The target is a type II toxin-antitoxin system RelE family toxin from Rhodoluna limnophila.

Target sequence: MPQYTVEYRASAQRALLTELPLKIALAAEAFINGPLRENPQRVGKKLGKEFSRLWSARLATYRIIYEIREEQIVIVVVDVRHRAHVYAARRITG

Starting antibody Fv, with each chain numbered sequentially: VH: QVQLKESGPGLVAPSQSLSITCTVSGLDLENLVINWVRQPPGKGLEWLGMILEDGYTSYNSTLKSRLSISKDNSKSQIFLKMNSLQTIDDARYYCVRLVLSNGFKLYWGQGTLVTVSA VL: QAVVTQESALTTSPGETVTLTCRSSTGAVAELYIANWVQEKPDHLFTGLIGALGRRFPGVPARFSGSLIGDKAALTITGAQTEDEAIYFCALWSQGGAVFGGGTKLTVL

Co-folded model of the target and the binder:
């Protein structure tokens, strides 16, 4: 069974460490290192066409934005943001 | 396994600047969140600040005017600079890695002793 | 600026259960912080014990557990052993920073 390694882009580090309510950051960590890591394709959905490389998983009113690098067996967490802002271009491109 | 090793000047004259280097092995700094923490002799721990992957820094508000944290990704090094040292700054200084993927866990270096004396 | 308070010293005996606590002046730990526990042994050796959500570090014995009790974080040692004699710090993480408690010296006699 492949076990994904989880990496965090700078935008996700900023969200989790400095921006999100602490209970949301804690819940996000638990979800990322549990269900998301175990089966990233089952727990999320691909985003729209211009963000088709990215996935979104639900966490209450927030969304975890990530990329699955299947060849390297790596999940890259790009951002954690309020669902109203999922398609905002800032931060999820880089 | 990641290793953290601090190196510093040992002895610093009052009113001078302190520079400490944390050298990280086993991982690329571009995925590291590094904190600086100190322990004065016989006292508890004091968080000084942190640096994120993108270079974002956050500092202890009471020390902010004297602190600077920076990094050099090509050398896998993180730097702490502190200005205007006085004897109250005597401490063992640690670099401490925060790991997000394992429940916000802290992994400590051995620390380096800094003494401020004339 | 938060003041984080721990018992200054506690004494226990081998086989007893002891609980160390960590409180913040700004409010309930469960609402405001992510709590971590760290052990200090001679010579200035710091080893993480408990991360977020009560998660033990690799190699930490199961007798160590972390919890939230009322407004405090708690570290419980169930069946203390002589090698558990150490200083224990809590670290309380908030957005963009942390504050450590003053440390509890645990003596096991």
């Amino acid at each position: 069974m492949p076990q994904y390694t989880v990496e965090y882009r700078a935008s996700a580090q900023r969200a989790l460490l400095t921006e999100l309510p602490l209970k949301i950051a804690l819940a996000a960590e638990a979800f990322i290192n549990g269900p998301l890591r175990e089966n990233p394709q089952r727990v999320g959905k691909k985003l729209g066409k211009e963000f088709s490389r990215l996935w979104s998983a639900r966490l209450a009113t927030y969304r975890i934005i990530y990329e699955i690098r299947e060849e390297q067996i790596v999940i890259v967490v790009v951002d954690v943001r309020h669902r109203a802002h999922v398609y905002a271009a800032r931060r999820i491109t880089g | 396994q990641v290793q953290l090793k601090e190196s510093g000047p040992g002895l610093v004259a009052p009113s001078q600047s302190l520079s400490i280097t944390c050298t990280v092995s086993g991982l690329d700094l571009e995925n590291l969140v590094i904190n600086w923490v100190r322990q004065p002799p016989g006292k508890g721990l004091e968080w000084l600040g942190m640096i994120l992957e993108d270079g974002y820094t956050s500092y202890n508000s009471t020390l902010k005017s004297r602190l600077s944290i920076s990094k050099d990704n090509s050398k896998s090094q993180i730097f702490l600079k502190m200005n205007s040292l006085q004897t109250i700054d005597d401490a063992r200084y640690y670099c401490v890695r925060l790991v997000l993927s394992n429940g916000f866990k802290l992994y400590w270096g051995q620390g380096t002793l800094v003494t401020v004396s004339a | 600026q938060a003041v984080v308070t721990q018992e200054s010293a506690l004494t226990t005996s081998p086989g007893e259960t002891v609980t160390l606590t960590c409180r913040s002046s700004t409010g309930a730990v469960a609402e405001l912080y992510i709590a971590n526990w760290v052990q200090e042994k001679p010579d200035h050796l710091f080893t993480g014990l408990i991360g977020a959500l009560g998660r033990r570090f690799p190699g930490v014995p199961a007798r160590f557990s972390g919890s939230l009790i009322g407004d405090k974080a708690a570290l419980t040692i169930t069946g203390a052993q002589t090698e558990d004699e150490a200083i224990y710090f809590c670290a309380l993480w908030s957005q963009g920073g942390a504050v450590f408690g003053g440390g509890t010296k645990l003596t096991v006699l």

All structures and binding effects described here are computed, not measured.

The first mutant, light-chain L53R+S94A, leaves predicted binding unchanged. In CDR-L2, leucine 53 rests against target L26, whereas arginine forms a salt bridge with target E29 and lies against A30. Light-chain R55 loses its own bridge to that glutamate, so one charge pair may simply replace another. Light-chain position 94 only grazes the target either way. The starting design remains the template, the design on which new mutations are made.

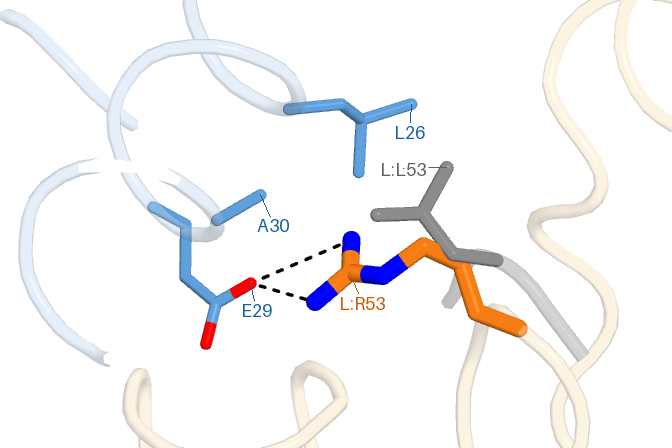
Light-chain L53R, with the old side chain in gray, the new one in orange, and target L26, E29 and A30 in blue. These views use one predicted model apiece and draw its polar contacts as dashes; only those that persist from model to model count as bonds in the text.

Light-chain E31D+L53R also gives about the same predicted affinity, and is not kept. The shorter acid in CDR-L1 stays at the fringe of target K23, and the arginine again trades target L26 for E29 and A30. This time light-chain R55 keeps its salt bridge, so an extra charge pair does not guarantee a predicted gain.

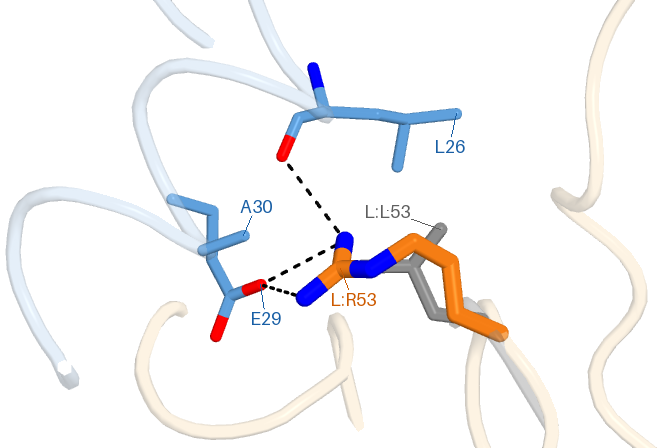
Light-chain L53R beside target L26, E29 and A30.

With light-chain L32R+L53R, the modelled interaction gets stronger. Arginine 53 makes the same contacts with target E29 and A30, while position 32 only brushes target L22 as either residue. Heavy-chain G103 and F104 lose their contacts with target E29. L32R is what distinguishes this mutant from the previous two, but it is not tested alone, and the contacts do not explain the gain. Both mutations enter the template.

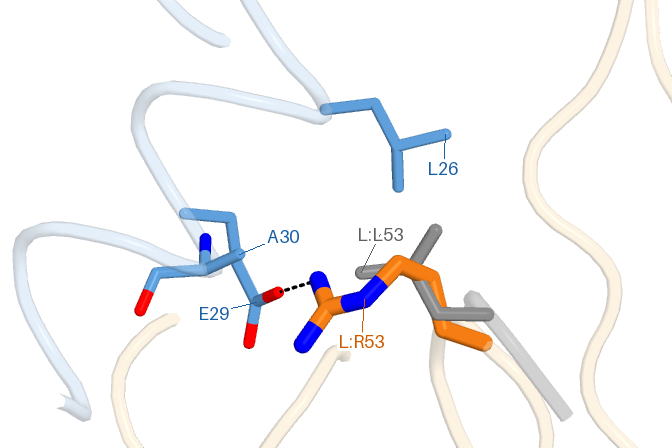
The light-chain L53R mutation, drawn with target L26, E29 and A30.

Heavy-chain M50Q is a poorer predicted binder and is dropped. This CDR-H2 methionine sits just within reach of target L17 and T18, and glutamine keeps only the faint contact with L17. A polar amide may be less suited than methionine to the surroundings of that leucine, though the direct contacts change very little.

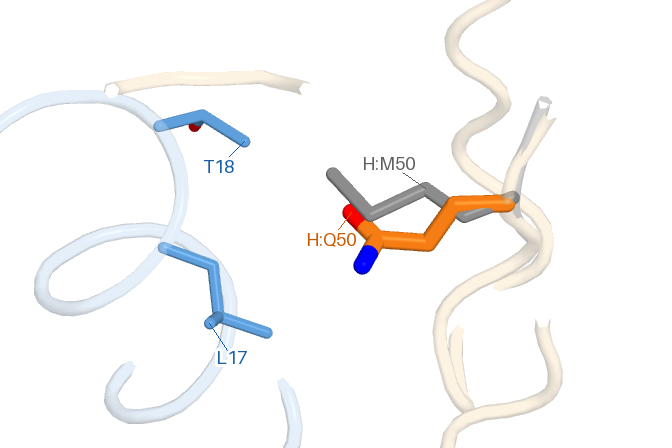
Heavy-chain M50Q near target L17 and T18.

Heavy-chain E53G makes no real difference to predicted affinity, so the template stands. Removing this CDR-H2 side chain gives up packing against target A10, but the hydrogen bond to target Q13 comes from the binder's backbone and survives. Heavy-chain N31 and L52 also pick up contacts with Q13, which may compensate.

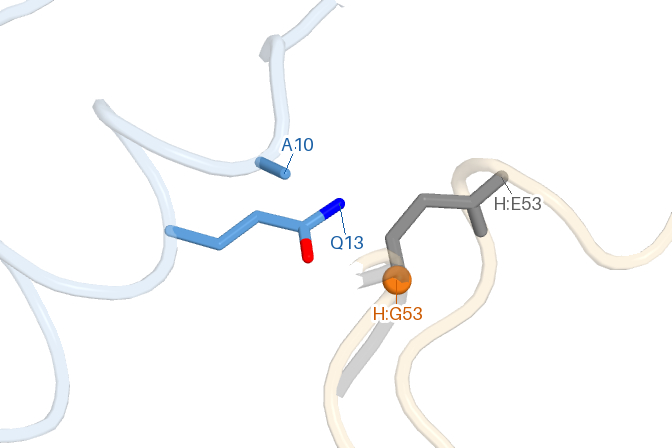
Heavy-chain E53G with target A10 and Q13.

Light-chain I34V brings a predicted loss, and isoleucine stays. Both CDR-L1 side chains pack against target L26, and the heavy chain even gains a few contacts, so no lost contact accounts for the result. Valine is one carbon smaller and plausibly fills the space beside the target leucine less well.

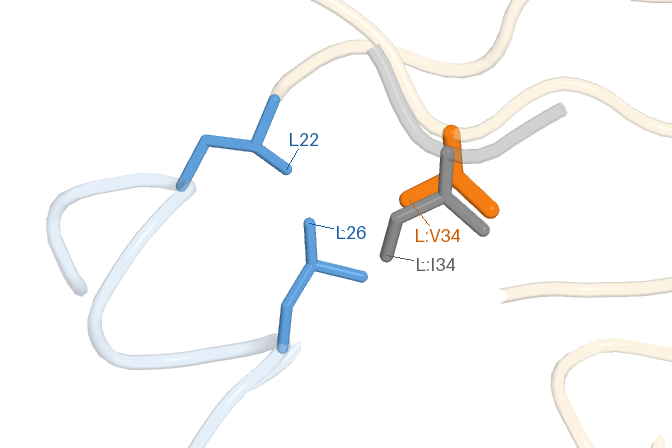
Light-chain I34V next to target L22 and L26.

Predicted affinity is lower for light-chain R53I. Isoleucine cannot form the salt bridge with target E29, loses the packing on A30, and hardly reaches L26. Heavy-chain G103 and F104 regain their contacts with target E29, apparently without making up the difference. This suggests that a long, positive side chain suits the site better than a branched hydrophobic one, and the template keeps arginine.

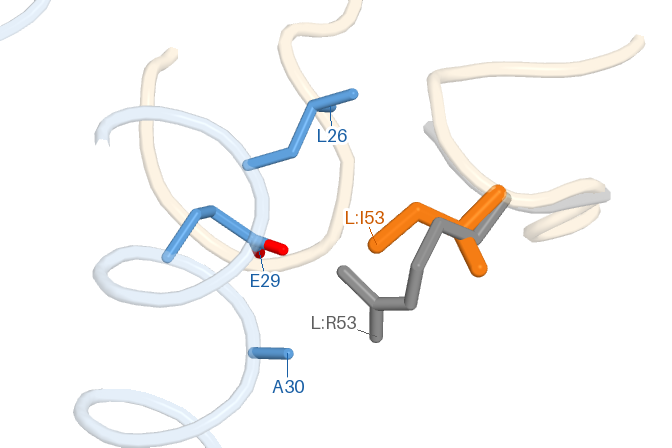
Light-chain R53I alongside target L26, E29 and A30.

For light-chain W93L, predicted binding is improved. The CDR-L3 tryptophan has no consistent contact with the target, and leucine merely skims target L22. The new contacts appear in CDR-H3, where the backbone of heavy-chain N102 hydrogen-bonds to target E29 and heavy-chain F104 settles against target A25 and L26. Removing a bulky ring may let that loop seat better. W93L is carried forward.

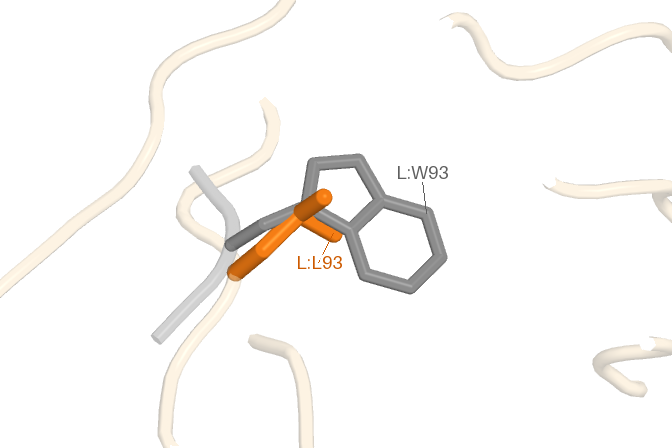
Light-chain W93L, with no target residue close enough to be drawn.

Heavy-chain L100G+G103A+F104L produces a large predicted loss and is discarded. In the template, L100 packs against target Y8, L16 and L17, and F104 against target L17, A25, L26 and E29. Their smaller replacements make only glancing contacts, and position 103 loses its backbone hydrogen bond to target E29. Stripping hydrophobic bulk from CDR-H3 is a likely cause, although the effects of the three mutations cannot be separated.

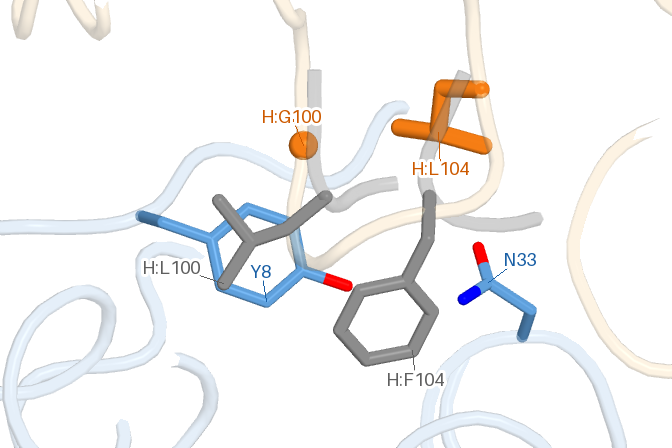
Heavy-chain F104L and L100G near target Y8 and N33, with the old binder laid onto the new pose.

Combining heavy-chain L52F+F104M with light-chain S94W leaves the modelled interaction about as strong as before. Methionine 104 retains only the packing on target E29, while phenylalanine 52 extends its position's reach from target R14 to Q13 and L17 as well. The light-chain tryptophan remains peripheral. Gains in CDR-H2 may offset losses in CDR-H3, and none of these mutations is adopted.

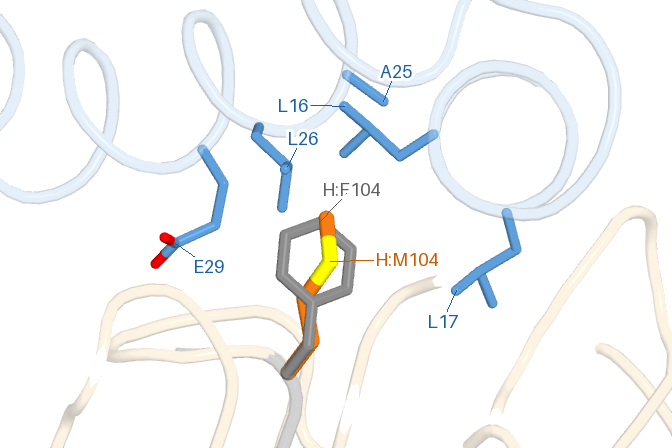
Heavy-chain F104M with target L16, L17, A25, L26 and E29.

Light-chain E31D+S94A is neutral for predicted binding, so the template is retained. Light-chain E31 now packs against target K23 and forms a salt bridge with it, and aspartate does both too. Either length of acid seems to serve, perhaps because lysine is flexible. Alanine 94, like the serine, lies at the margin of target L17 and L22.

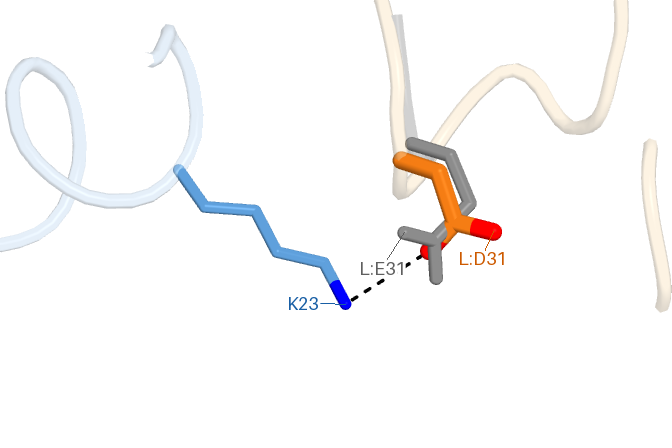
Light-chain E31D beside target K23.

With light-chain Q95I, predicted affinity holds level. The CDR-L3 glutamine hydrogen-bonds to the backbone of target E19 and L20 and rests on L22. Isoleucine cannot make those bonds but packs against target T18 and L22, which looks like an even exchange of polar for nonpolar contact. Glutamine stays in the template.

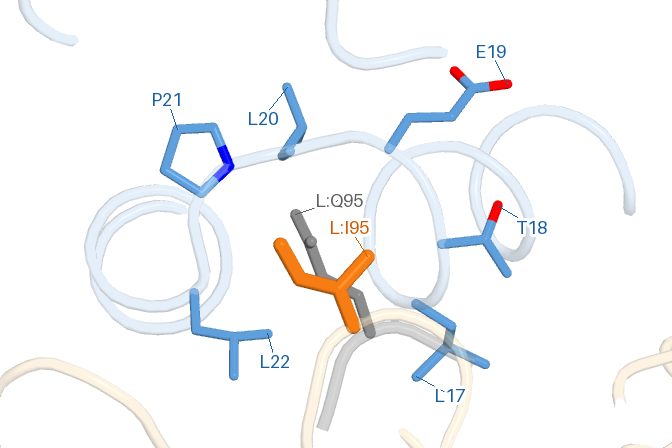
Light-chain Q95I along the target stretch from L17 to L22.

Heavy-chain D54Q together with light-chain Q95M is a much poorer predicted binder and is set aside. Glutamine 54 still touches target A10 but has no charge to pair with target R14. Methionine 95 gives up the hydrogen bonds to the target backbone and the packing on L22, lying against T18 instead. Since Q95I loses the same hydrogen bonds at no predicted cost, the missing salt bridge is a reasonable suspect, but the methionine may contribute too.

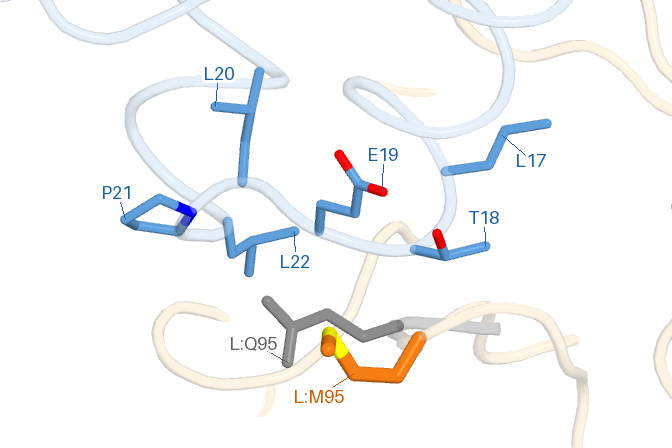
Light-chain Q95M with target L17, T18, E19, L20, P21 and L22.

The modelled interaction gets far weaker with heavy-chain E53W+D54Q, and the template is unchanged. Tryptophan keeps the packing on target A10 and the backbone hydrogen bond to Q13, but loses the glutamate's side-chain bond to Q13. The salt bridge to target R14 disappears again. Two large predicted losses now share D54Q, which strengthens the case for aspartate without isolating it.

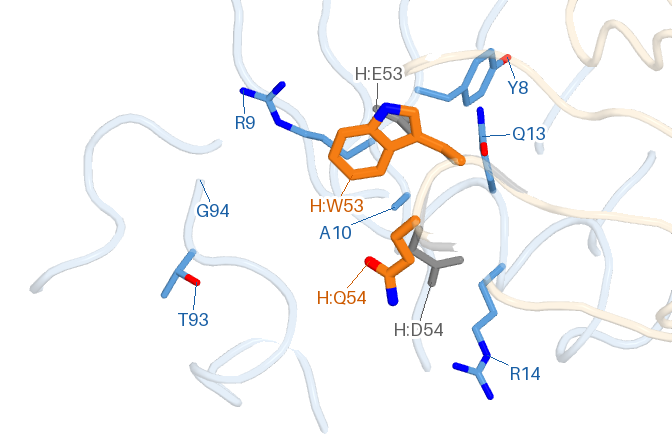
Heavy-chain E53W and D54Q among target residues including R9, A10, Q13 and R14.

Heavy-chain L32Q+S101N with light-chain S94A gives a predicted gain. Serine 101 in CDR-H3 scarcely reaches the target, whereas asparagine packs against target V6, Y8 and N33 and hydrogen-bonds to all three, in V6's case through its backbone. An amide can both donate and accept hydrogen bonds, which suits this cluster of polar groups. Glutamine 32 makes no stable contact and alanine 94 stays marginal, so S101N offers the most visible explanation, though it is not tested alone. All three join the template.

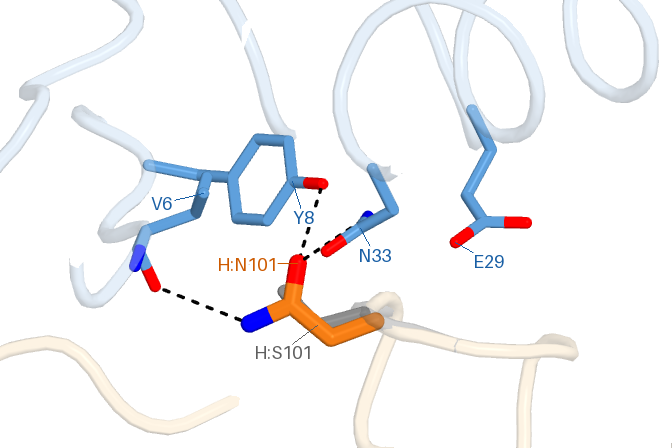
Heavy-chain S101N with target V6, Y8, E29 and N33.

Predicted binding is essentially unchanged by heavy-chain L52I+E53A, which is not taken forward. Isoleucine keeps the packing on target Q13 and R14 and adds A10. Alanine loses the salt bridge to target R9 and the hydrogen bond to the A10 backbone that glutamate makes in this template, but its own backbone still bonds to Q13. As with E53G, the glutamate side chain appears dispensable.

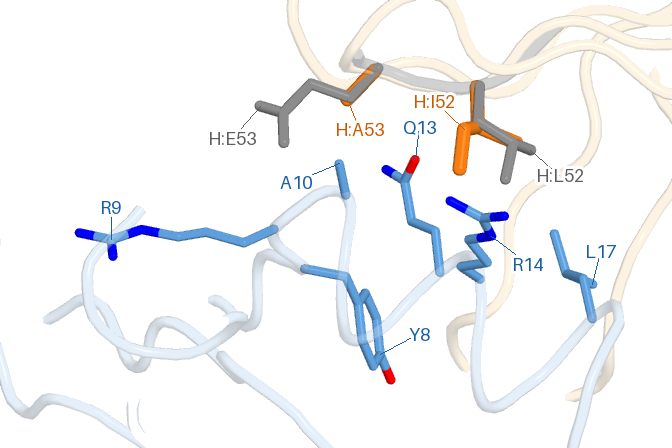
Heavy-chain E53A and L52I near target Y8, R9, A10, Q13, R14 and L17.

Heavy-chain F104W sharply reduces predicted binding, so phenylalanine stays. The larger ring keeps target L17 and E29 and reaches L16, but comes away from A25 and L26. Heavy-chain N101 also loses its bond to the backbone of target V6, and heavy-chain E53 its bridge to target R9. The mutant containing F104M loses A25 and L26 too with no net penalty, so tryptophan's bulk may be doing additional harm by displacing other parts of the interface.

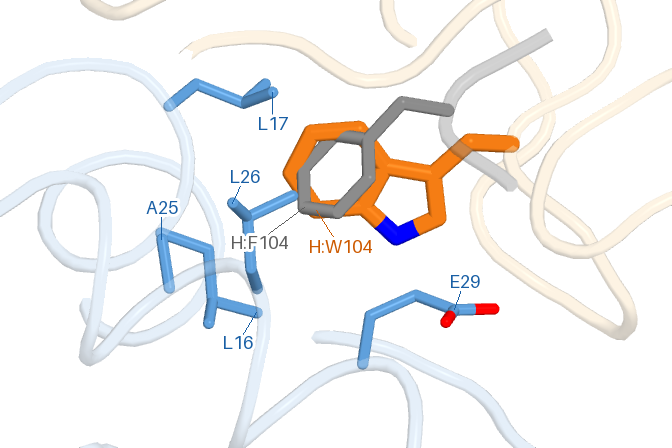
Heavy-chain F104W against target L16, L17, A25, L26 and E29.

The best design overall carries heavy-chain L32Q+S101N and light-chain L32R+L53R+W93L+S94A. It is a far better predicted binder than the starting Fv, and its interface is modelled with confidence.

Final sequence: VH: QVQLKESGPGLVAPSQSLSITCTVSGLDLENQVINWVRQPPGKGLEWLGMILEDGYTSYNSTLKSRLSISKDNSKSQIFLKMNSLQTIDDARYYCVRLVLNNGFKLYWGQGTLVTVSA VL: QAVVTQESALTTSPGETVTLTCRSSTGAVAERYIANWVQEKPDHLFTGLIGARGRRFPGVPARFSGSLIGDKAALTITGAQTEDEAIYFCALLAQGGAVFGGGTKLTVL

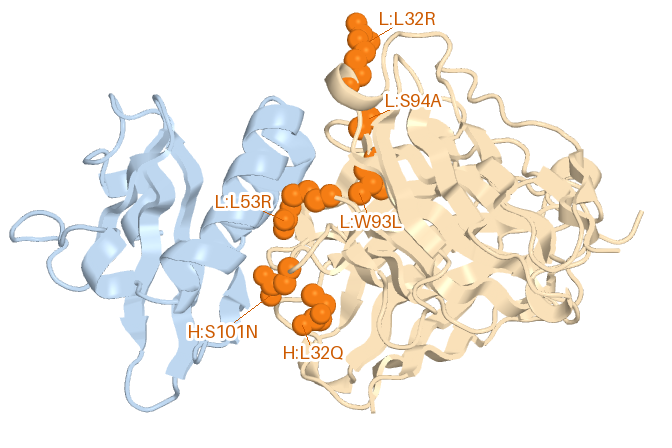
The whole final complex, with the target in pale blue, the binder in pale orange, and side chains that differ from the start as orange spheres.

Against this target, the predictions favor well-fitted hydrophobic side chains over the surface formed by target L17, L22, A25 and L26. Heavy-chain V33, L98, L100 and F104 converge on target L17, with F104 extending to A25 and L26, while light-chain I34 covers target L22 and L26. Leucine is preferred to tryptophan at light-chain 93, apparently through an indirect effect on CDR-H3.

Around that patch, they favor complementary charges and hydrogen bonds: arginine at light-chain 53 for target E29 and, on evidence from combined mutations, aspartate at heavy-chain 54 for target R14 and asparagine at heavy-chain 101 for target V6, Y8 and N33. There is latitude elsewhere. Either acid at light-chain 31 pairs with target K23, heavy-chain 53 can be small, and light-chain 95 accepts glutamine or isoleucine.

The predictions argue against shrinking heavy-chain L100 and F104 together, enlarging heavy-chain F104 to tryptophan, trimming light-chain I34 to valine, and putting glutamine at heavy-chain 50. They also discourage replacing light-chain R53 with isoleucine and, with less certainty, removing the charge at heavy-chain 54.